Nanobody edits against excinuclease ABC subunit C

A valine on one of the target's strands offers the starting nanobody two holds: a greasy side chain to lean on and a backbone to hydrogen-bond with. The target is excinuclease ABC subunit C from the Bacteroidota/Chlorobiota group, possibly a single domain of it. All structures here are computed, and every effect on binding is judged from a modelled interface, not measured.

Target: MNYFTYIIQSESTEKLYIGQTNNIQNRLLQHNSDISLSTKNKGPWKILFVKGFESRTEAILPEKKLKAFKNKQRILRWIELNSP

Starting nanobody: QVQLVESGGGSVQAGGSLRLSCVASGDVGSILTVGWFRQAPGKEREGVAALLIAAGIPYYADSVKGRFTVSLDNAKNTVYLQMNSLKPEDTALYYCAAAGSYTPLWTRPDKYAYWGQGTQVTVSA

The predicted pose of the binder on its target:
């Protein structure tokens, strides 16, 4: 699997960030080192969800769906209900 | 399909150490998380450790923190559970399990799609 959809949560603000990447390890480092503009100054971040896919197109679909919820509790519920 | 085979169980005295192995085969590229579970007679299966492989992040139950270590040998498709300072209450059948996703609910058996047959660990006083 070369593409990942992920959800992280700020330990300081409890805000969620939803993303897609082809290098999950490097992307998590960027979030926790305040390089990423969208998550800057809100670290540290903990992982709430990661799933791998064979293509970028497949990884983008759940990213878009989750972002469209625009509701933290709906996203958290979705994480609980999603099985492997 | 993924197949998982545990090994390395056995009998040790309290304070001893064992290293369990979980060898994965089949569609191993689909595995994102490996969990270790244990079940003692008359008890529910409980999660003891997990490894989010892509990020290299381990997770541990409070009862084993500082004593157990999970690790990966990518070349061998093998996840290890190093168990140190073993106690009689660690006696159980140990299972590895695999999933294509990660959530904080890593201790729940229903989050894992593939399971090994288990390896017995017995710790005598």
């Amino acid at each position: 699997m070369n593409y990942f959809t992920y959800i992280i949560q700020s330990e300081s603000t409890e805000k969620l960030y939803i993303g897609q990447t082809n290098n999950i390890q490097n992307r998590l480092l960027q979030h926790n080192s305040d390089i990423s503009l969208s998550t800057k100054n809100k670290g540290p971040w903990k992982i709430l969800f990661v799933k791998g896919f064979e293509s970028r197109t497949e990884a983008i679909l759940p990213e878009k769906k989750l972002k469209a919820f625009k509701n933290k509790q709906r996203i958290l519920r979705w994480i609980e209900l999603n099985s492997p | 399909q993924v197949q998982l085979v545990e090994s390395g169980g056995g009998s040790v005295q309290a304070g001893g150490s064992l290293r369990l192995s979980c060898v994965a085969s089949g569609d191993v590229g689909s595995i994102l998380t490996v969990g270790w579970f244990r079940q003692a007679p008359g008890k529910e299966r409980e999660g003891v450790a997990a490894l989010l492989i892509a990020a290299g992040i381990p997770y541990y139950a409070d009862s084993v923190k500082g004593r157990f270590t999970v690790s990966l040998d990518n070349a061998k498709n093998t996840v290890y559970l190093q168990m140190n300072s073993l106690k009689p209450e660690d006696t159980a059948l140990y299972y590895c399990a695999a999933a294509g996703s990660y959530t904080p609910l890593w201790t729940r058996p229903d989050k894992y799609a593939y399971w090994g047959q288990g390896t017995q660990v017995t710790v005598s006083a």

Numbering is sequential along each chain, not by an antibody scheme. All edits are in the nanobody, and each mutant is compared with the template, the best design so far.

Mutant 1. What does S30L + T103N + A113I do? In CDR3, T103 rests on target F49 and A113 grazes target P84, while S30 in CDR1 grazes target M1. Prediction: The trio is deleterious, and the template stays. No reliable pose emerges. A polar amide may suit the F49 ring less than threonine does, but the edits cannot be separated.

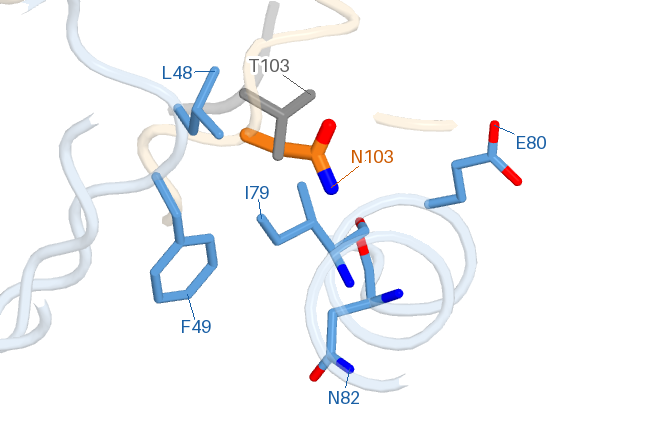
T103N, overlaid on the template's pose near target L48, F49 and I79, with the old side chain gray, the new one orange and target residues blue. Here and below, any dashes link polar atoms that lie close in one sampled model; only those that persist from model to model count as bonds in the text.

Mutant 2. How does Y112L fare, where the CDR3 tyrosine only brushes target P84? Prediction: It destabilizes the complex and is dropped. The model cannot place this mutant with confidence, and so faint a contact does not explain why.

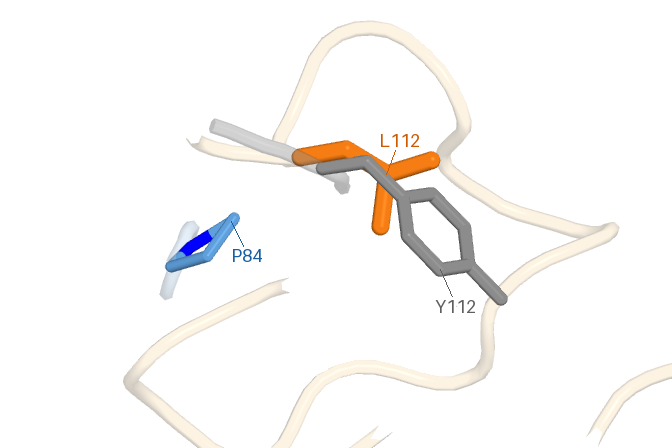
Y112L, overlaid on the template's pose beside target P84.

Mutant 3. What follows from K111Y, at a CDR3 lysine lightly touching target E80, S83 and P84? Prediction: The edit is neutral and is not kept. Y111 lies against target S83 and P84. Rings pack well on proline, but that gain may be offset by losing a positive charge near E80.

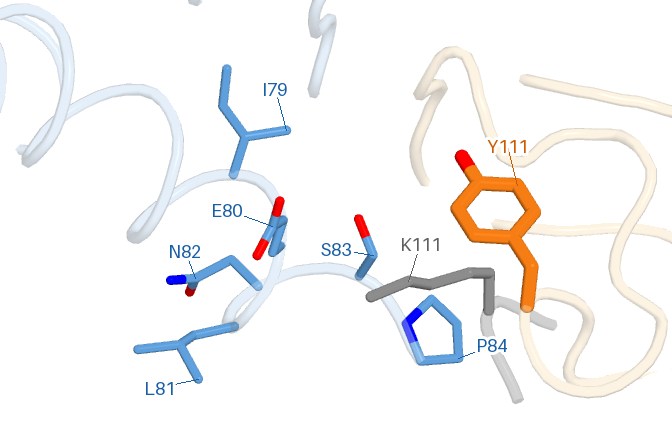
K111Y with target residues I79 through P84.

Mutant 4. What about L52W + D110M + A113V? L52 in CDR2 skims target I47 and V50, and D110 and A113 skim target P84. Prediction: The combination is deleterious and is set aside. Its pose is uncertain. Tryptophan may be too bulky against the strand, though either CDR3 edit could be responsible.

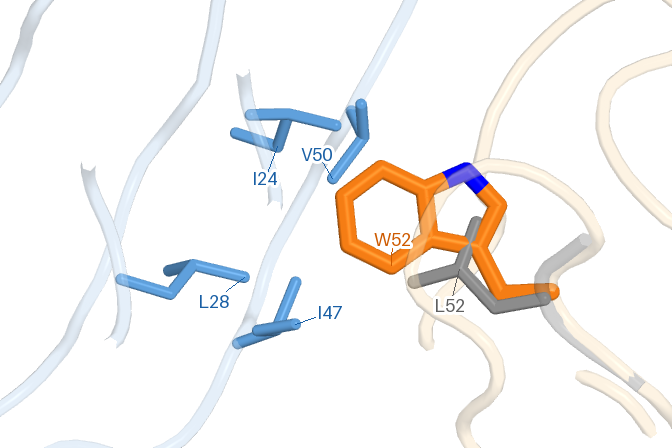
L52W, overlaid on the template's pose near target I24, L28, I47 and V50.

Mutant 5. Y59 in CDR2 makes glancing contact with target I47, so what does Y59T do? Prediction: The complex is destabilized, and the template stands. No dependable pose results. The contact explains little, although the ring might support neighbouring nanobody loops.

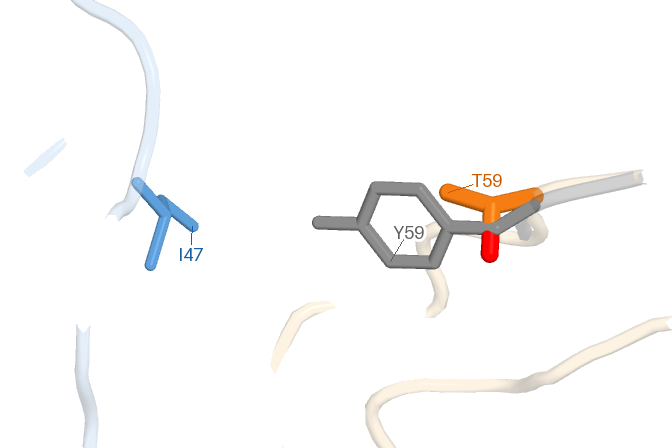
Y59T, overlaid on the template's pose beside target I47.

Mutant 6. How does A55I + Y102L + T103N compare? A55 in CDR2 grazes target I24, Q25 and L28. Y102 in CDR3 leans on target I47 and hydrogen-bonds to target V50, backbone to backbone, and T103 covers target F49. Prediction: These edits are deleterious and are discarded. The nanobody finds no convincing position, perhaps because two adjacent strand contacts change together.

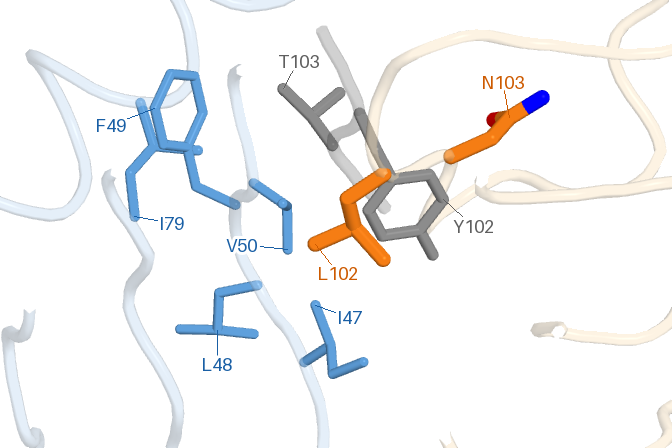
Y102L + T103N with target I47, L48, F49, V50 and I79.

Mutant 7. What comes of L52M + G100Y? L52 sits at the edge of target I47 and V50, and G100 in CDR3 at the edge of target K51 and G52. Prediction: The pair is neutral, leaving the template in place. M52 packs against V50, and Y100 brushes K51 and target P84. Nanobody A55 and S101 also gain contact with target Q25 and F49, respectively. Flexible methionine seems to fit, yet the added packing brings no predicted advantage.

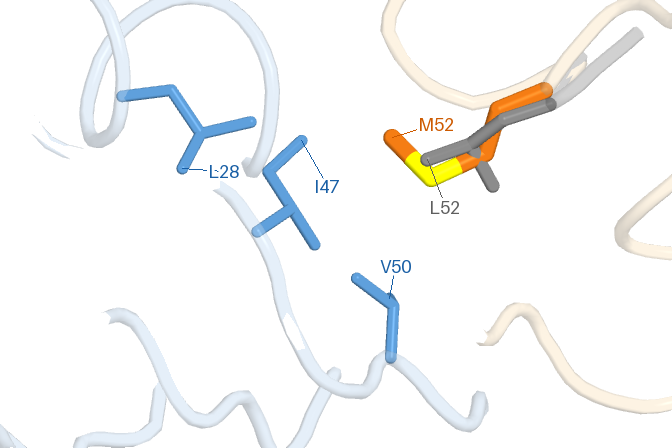
L52M with target L28, I47 and V50.

Mutant 8. What is the effect of S30H + A55V, where S30 just reaches target M1 and A55 just reaches target I24, Q25 and L28? Prediction: It is neutral, and neither edit is retained. Both larger side chains now press on those same partners. There is evidently room, but filling it appears to add little.

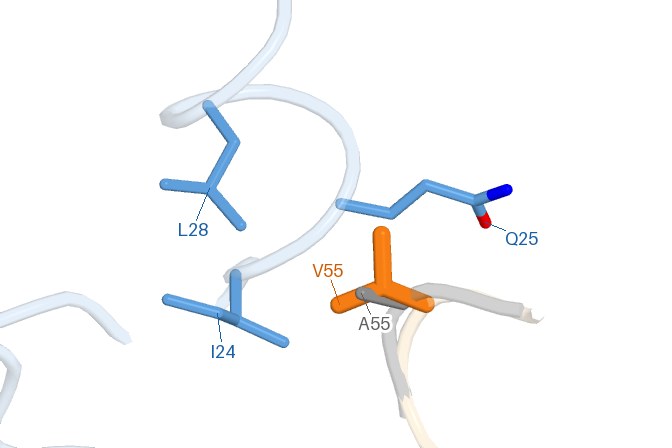
A55V with target I24, Q25 and L28.

Mutant 9. How does A55L + Y102R behave? A55 lies loosely by target I24, Q25 and L28, while Y102 covers target I47 and bonds to the backbone of target V50. Prediction: The pair destabilizes the complex and is rejected. No trustworthy pose is found. Charged arginine is a plausible misfit on this greasy patch, though leucine could also crowd the helix.

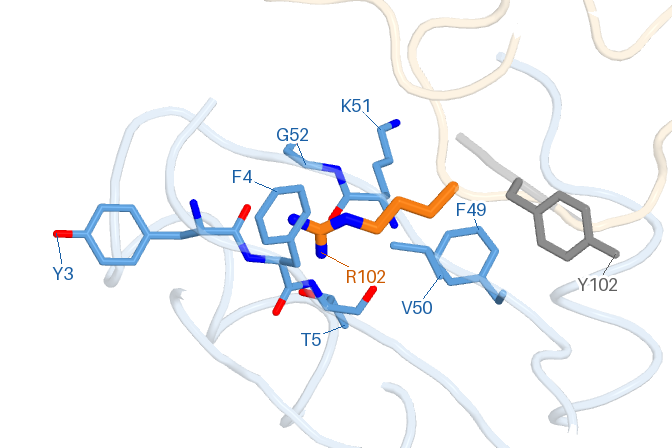
Y102R, overlaid on the template's pose near target F4, F49, V50 and K51.

Mutant 10. What happens with L52I + Y102F + Y112S? L52 brushes target I47 and V50, Y102 engages both more firmly, and Y112 brushes target P84. Prediction: The set is deleterious, so the template holds. The binding mode is unresolved. Mutant 2 raises suspicion about losing the Y112 ring in this template, without isolating the cause here.

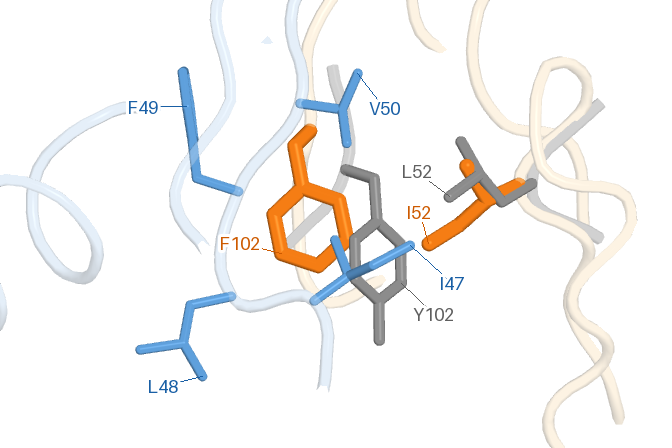
Y102F + L52I, overlaid on the template's pose along target I47 through V50.

Mutant 11. What does I31D + Y59F + S101K bring? I31 in CDR1 grazes target M1, Y59 grazes target I47, and S101 in CDR3 rests against target K51. Prediction: It destabilizes the complex and goes no further. The model settles on no clear pose. A lysine facing K51 could be repelled, one possible cause among the three edits.

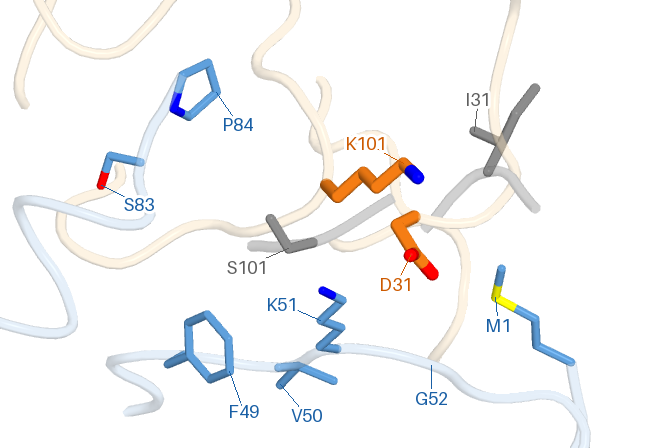
S101K + I31D with target M1, F49, V50, K51 and G52.

Mutant 12. How does G29Y turn out, at a CDR1 glycine scarcely touching target M1? Prediction: This edit is deleterious and is left behind. With no firm pose to inspect, one guess is that the loop needs glycine's backbone freedom.

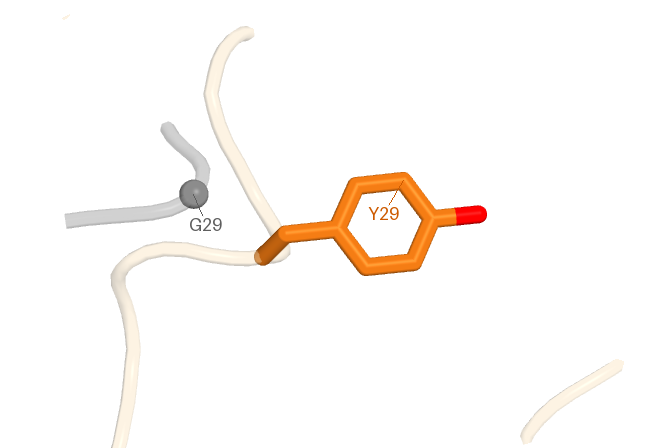
G29Y, with no target residue close enough to be drawn.

Mutant 13. G56 in CDR2 has no lasting contact with the target, so what does G56N do? Prediction: It is beneficial, and this mutant becomes the template. N56 lightly touches target Q25. Two amides are compatible neighbours, but the contact is slim, so an effect on loop shape may also contribute.

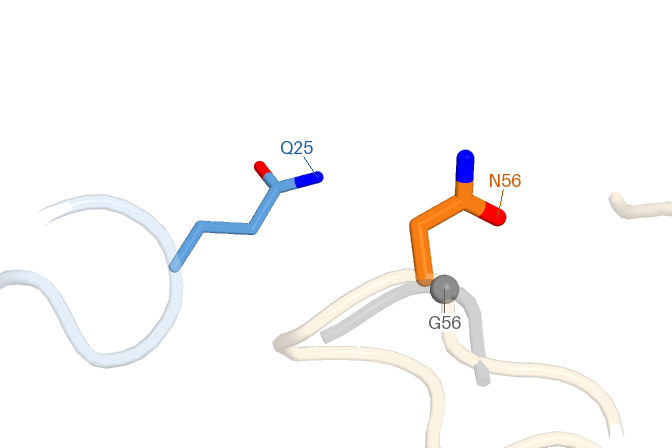
G56N beside target Q25.

Mutant 14. What results from A99Y + L105K in CDR3? A99 now sits against target P84, and L105 has no regular partner on the target. Prediction: The pair is strongly deleterious, and the G56N template stays. No credible pose remains. Tyrosine may overfill alanine's space, or lysine may be unwelcome where a hydrophobic residue stood.

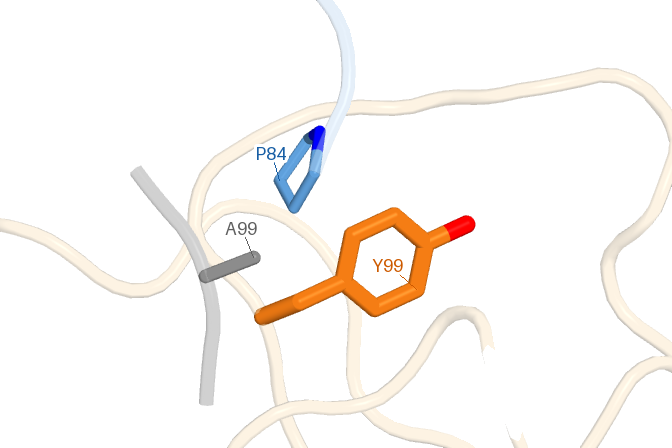
A99Y beside target P84.

Mutant 15. What results from P104V + L105Y in CDR3? P104 sits against target L48, and L105 has no regular partner on the target. Prediction: The pair strongly stabilizes the complex and joins the template. V104 keeps the L48 packing and adds a backbone hydrogen bond to it, plausibly because valine has the amide hydrogen that proline lacks. Y105 lies on target I79 and E80. Nanobody Y102 now packs against target V50, while K111 leaves target S83 and bonds to the backbone of target E80 and N82. Either edit, or both, may drive the gain.

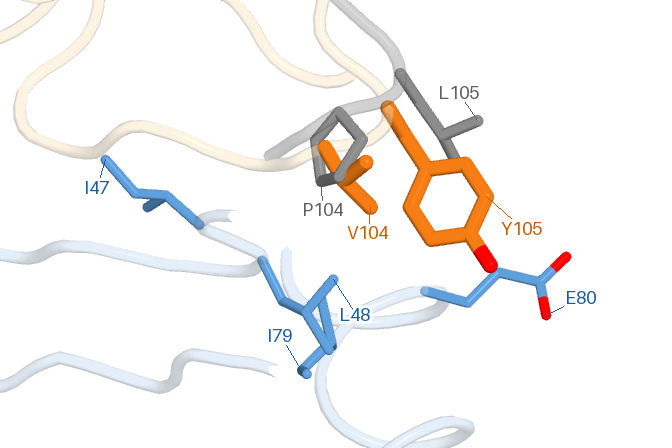
P104V + L105Y with target I47, L48, I79 and E80.

Mutant 16. How does A54P + Y102F perform? A54 in CDR2 rests on target F4, and Y102 covers target I47 and V50 and bonds to the V50 backbone. Prediction: The outcome is neutral, and the template is unchanged. P54 contacts F4 and target I24. F102 keeps the I47 contact and the backbone bond but packs less on V50, suggesting that the tyrosine hydroxyl is dispensable here.

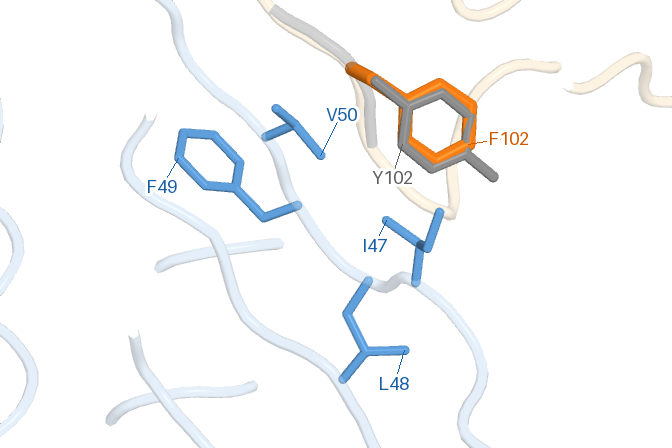
Y102F along target I47 through V50.

Mutant 17. What of Y102F + T103A + R108G in CDR3? Y102 holds target I47 and V50, T103 now only skims target L48, F49 and I79, and R108 forms a salt bridge with target E80. Prediction: The complex is strongly destabilized, and the edits are dropped. F102 behaves as before and A103 stays in light contact, but G108 loses the target. Nanobody K111 shifts onto target S83 and P84, giving up its bond to target N82. A55 loses a hydrogen bond to target Q25, and S101 its contact with F49. The missing salt bridge is the likeliest cause, although T103A may share the blame.

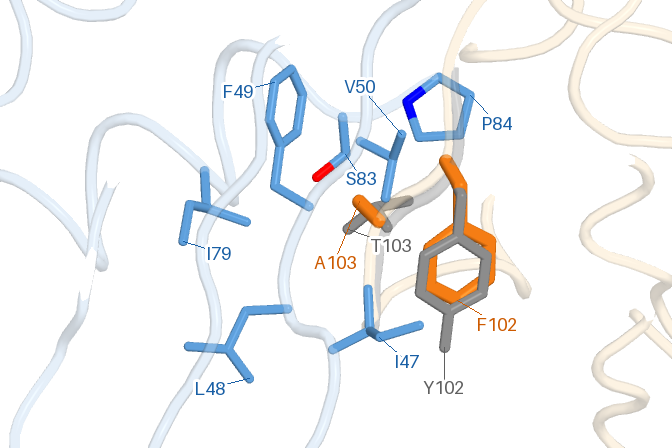
Y102F + T103A with target I47 through V50, I79, S83 and P84.

Mutant 18. What does S30G + I57Q change, with S30 grazing target M1 and I57 in CDR2 grazing target L28 and I47? Prediction: The pair is neutral and is not adopted. G30 still brushes M1, and Q57 brushes only I47. Both positions seem peripheral.

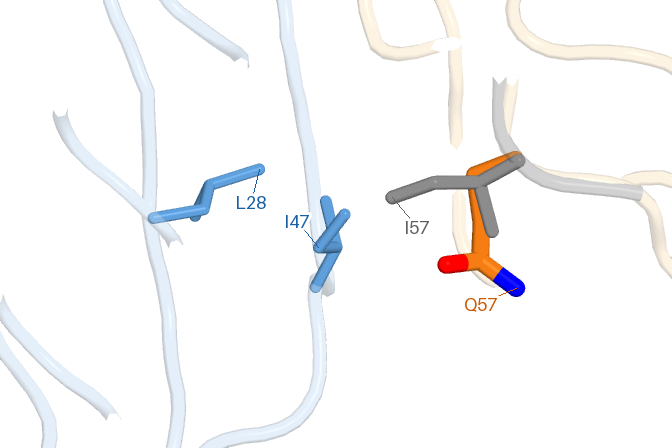
I57Q with target L28 and I47.

Mutant 19. How does L32V + A54P + Y112L fare? L32 in CDR1 presses on target F4, V50 and K51, A54 rests on F4, and Y112 brushes target P84. Prediction: The combination is beneficial and becomes the template. V32 only skims target F4, V50 and G52, while P54 and L112 keep the earlier contacts. Nanobody G100 gains a backbone hydrogen bond with target G52, L52 packs against V50, and R108 against target E80. The smaller valine may let CDR3 settle closer, but no edit is isolated. Y112L is predicted to be deleterious alone in the starting design, so context appears to matter.

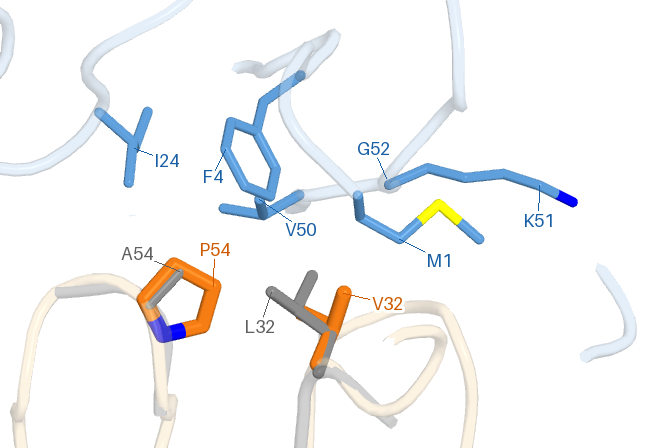
L32V + A54P with target M1, F4, I24, V50, K51 and G52.

The best design overall carries L32V + A54P + G56N + P104V + L105Y + Y112L. Its interface is modelled with confidence, and the complex is predicted to be far more stable than the starting one.

Final nanobody: QVQLVESGGGSVQAGGSLRLSCVASGDVGSIVTVGWFRQAPGKEREGVAALLIPANIPYYADSVKGRFTVSLDNAKNTVYLQMNSLKPEDTALYYCAAAGSYTVYWTRPDKLAYWGQGTQVTVSA

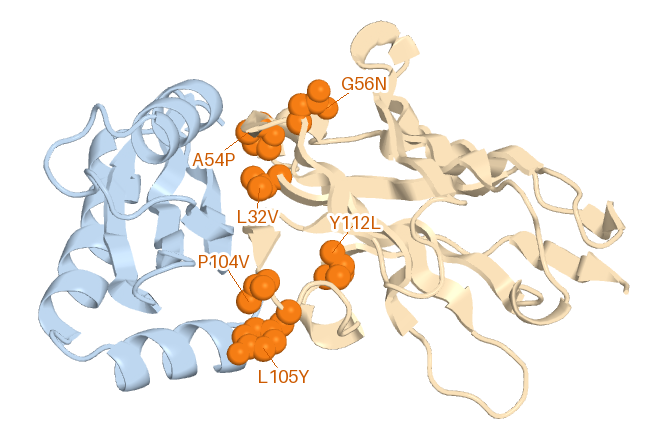
The final complex, with the target pale blue, the nanobody pale orange and the side chains that differ from the start as orange spheres.

The predictions favor a CDR3 that pairs with the target's strand, with nanobody V104, Y102 and G100 making backbone hydrogen bonds to target L48, V50 and G52, respectively. Position 104 suits a hydrophobic residue with a free amide hydrogen, and 102 an aromatic ring over target I47 and V50, helped by leucine or methionine at 52. Target I79 and E80 form a second anchor, met by an aromatic at nanobody 105, arginine at 108 for the salt bridge, and lysine at 111 for the target backbone. Near target F4, compact nonpolar residues at nanobody 32 and 54 fit, and asparagine at 56 is favored beside target Q25.

The predictions argue against tyrosine at nanobody 29 and threonine at 59, each tested alone. With less certainty, since these edits come in groups, they disfavor removing R108, asparagine at 103, bulky rings at 52 or 99, and positive charge at 101, 102 or 105. Extra packing at the rim brings no predicted gain by itself.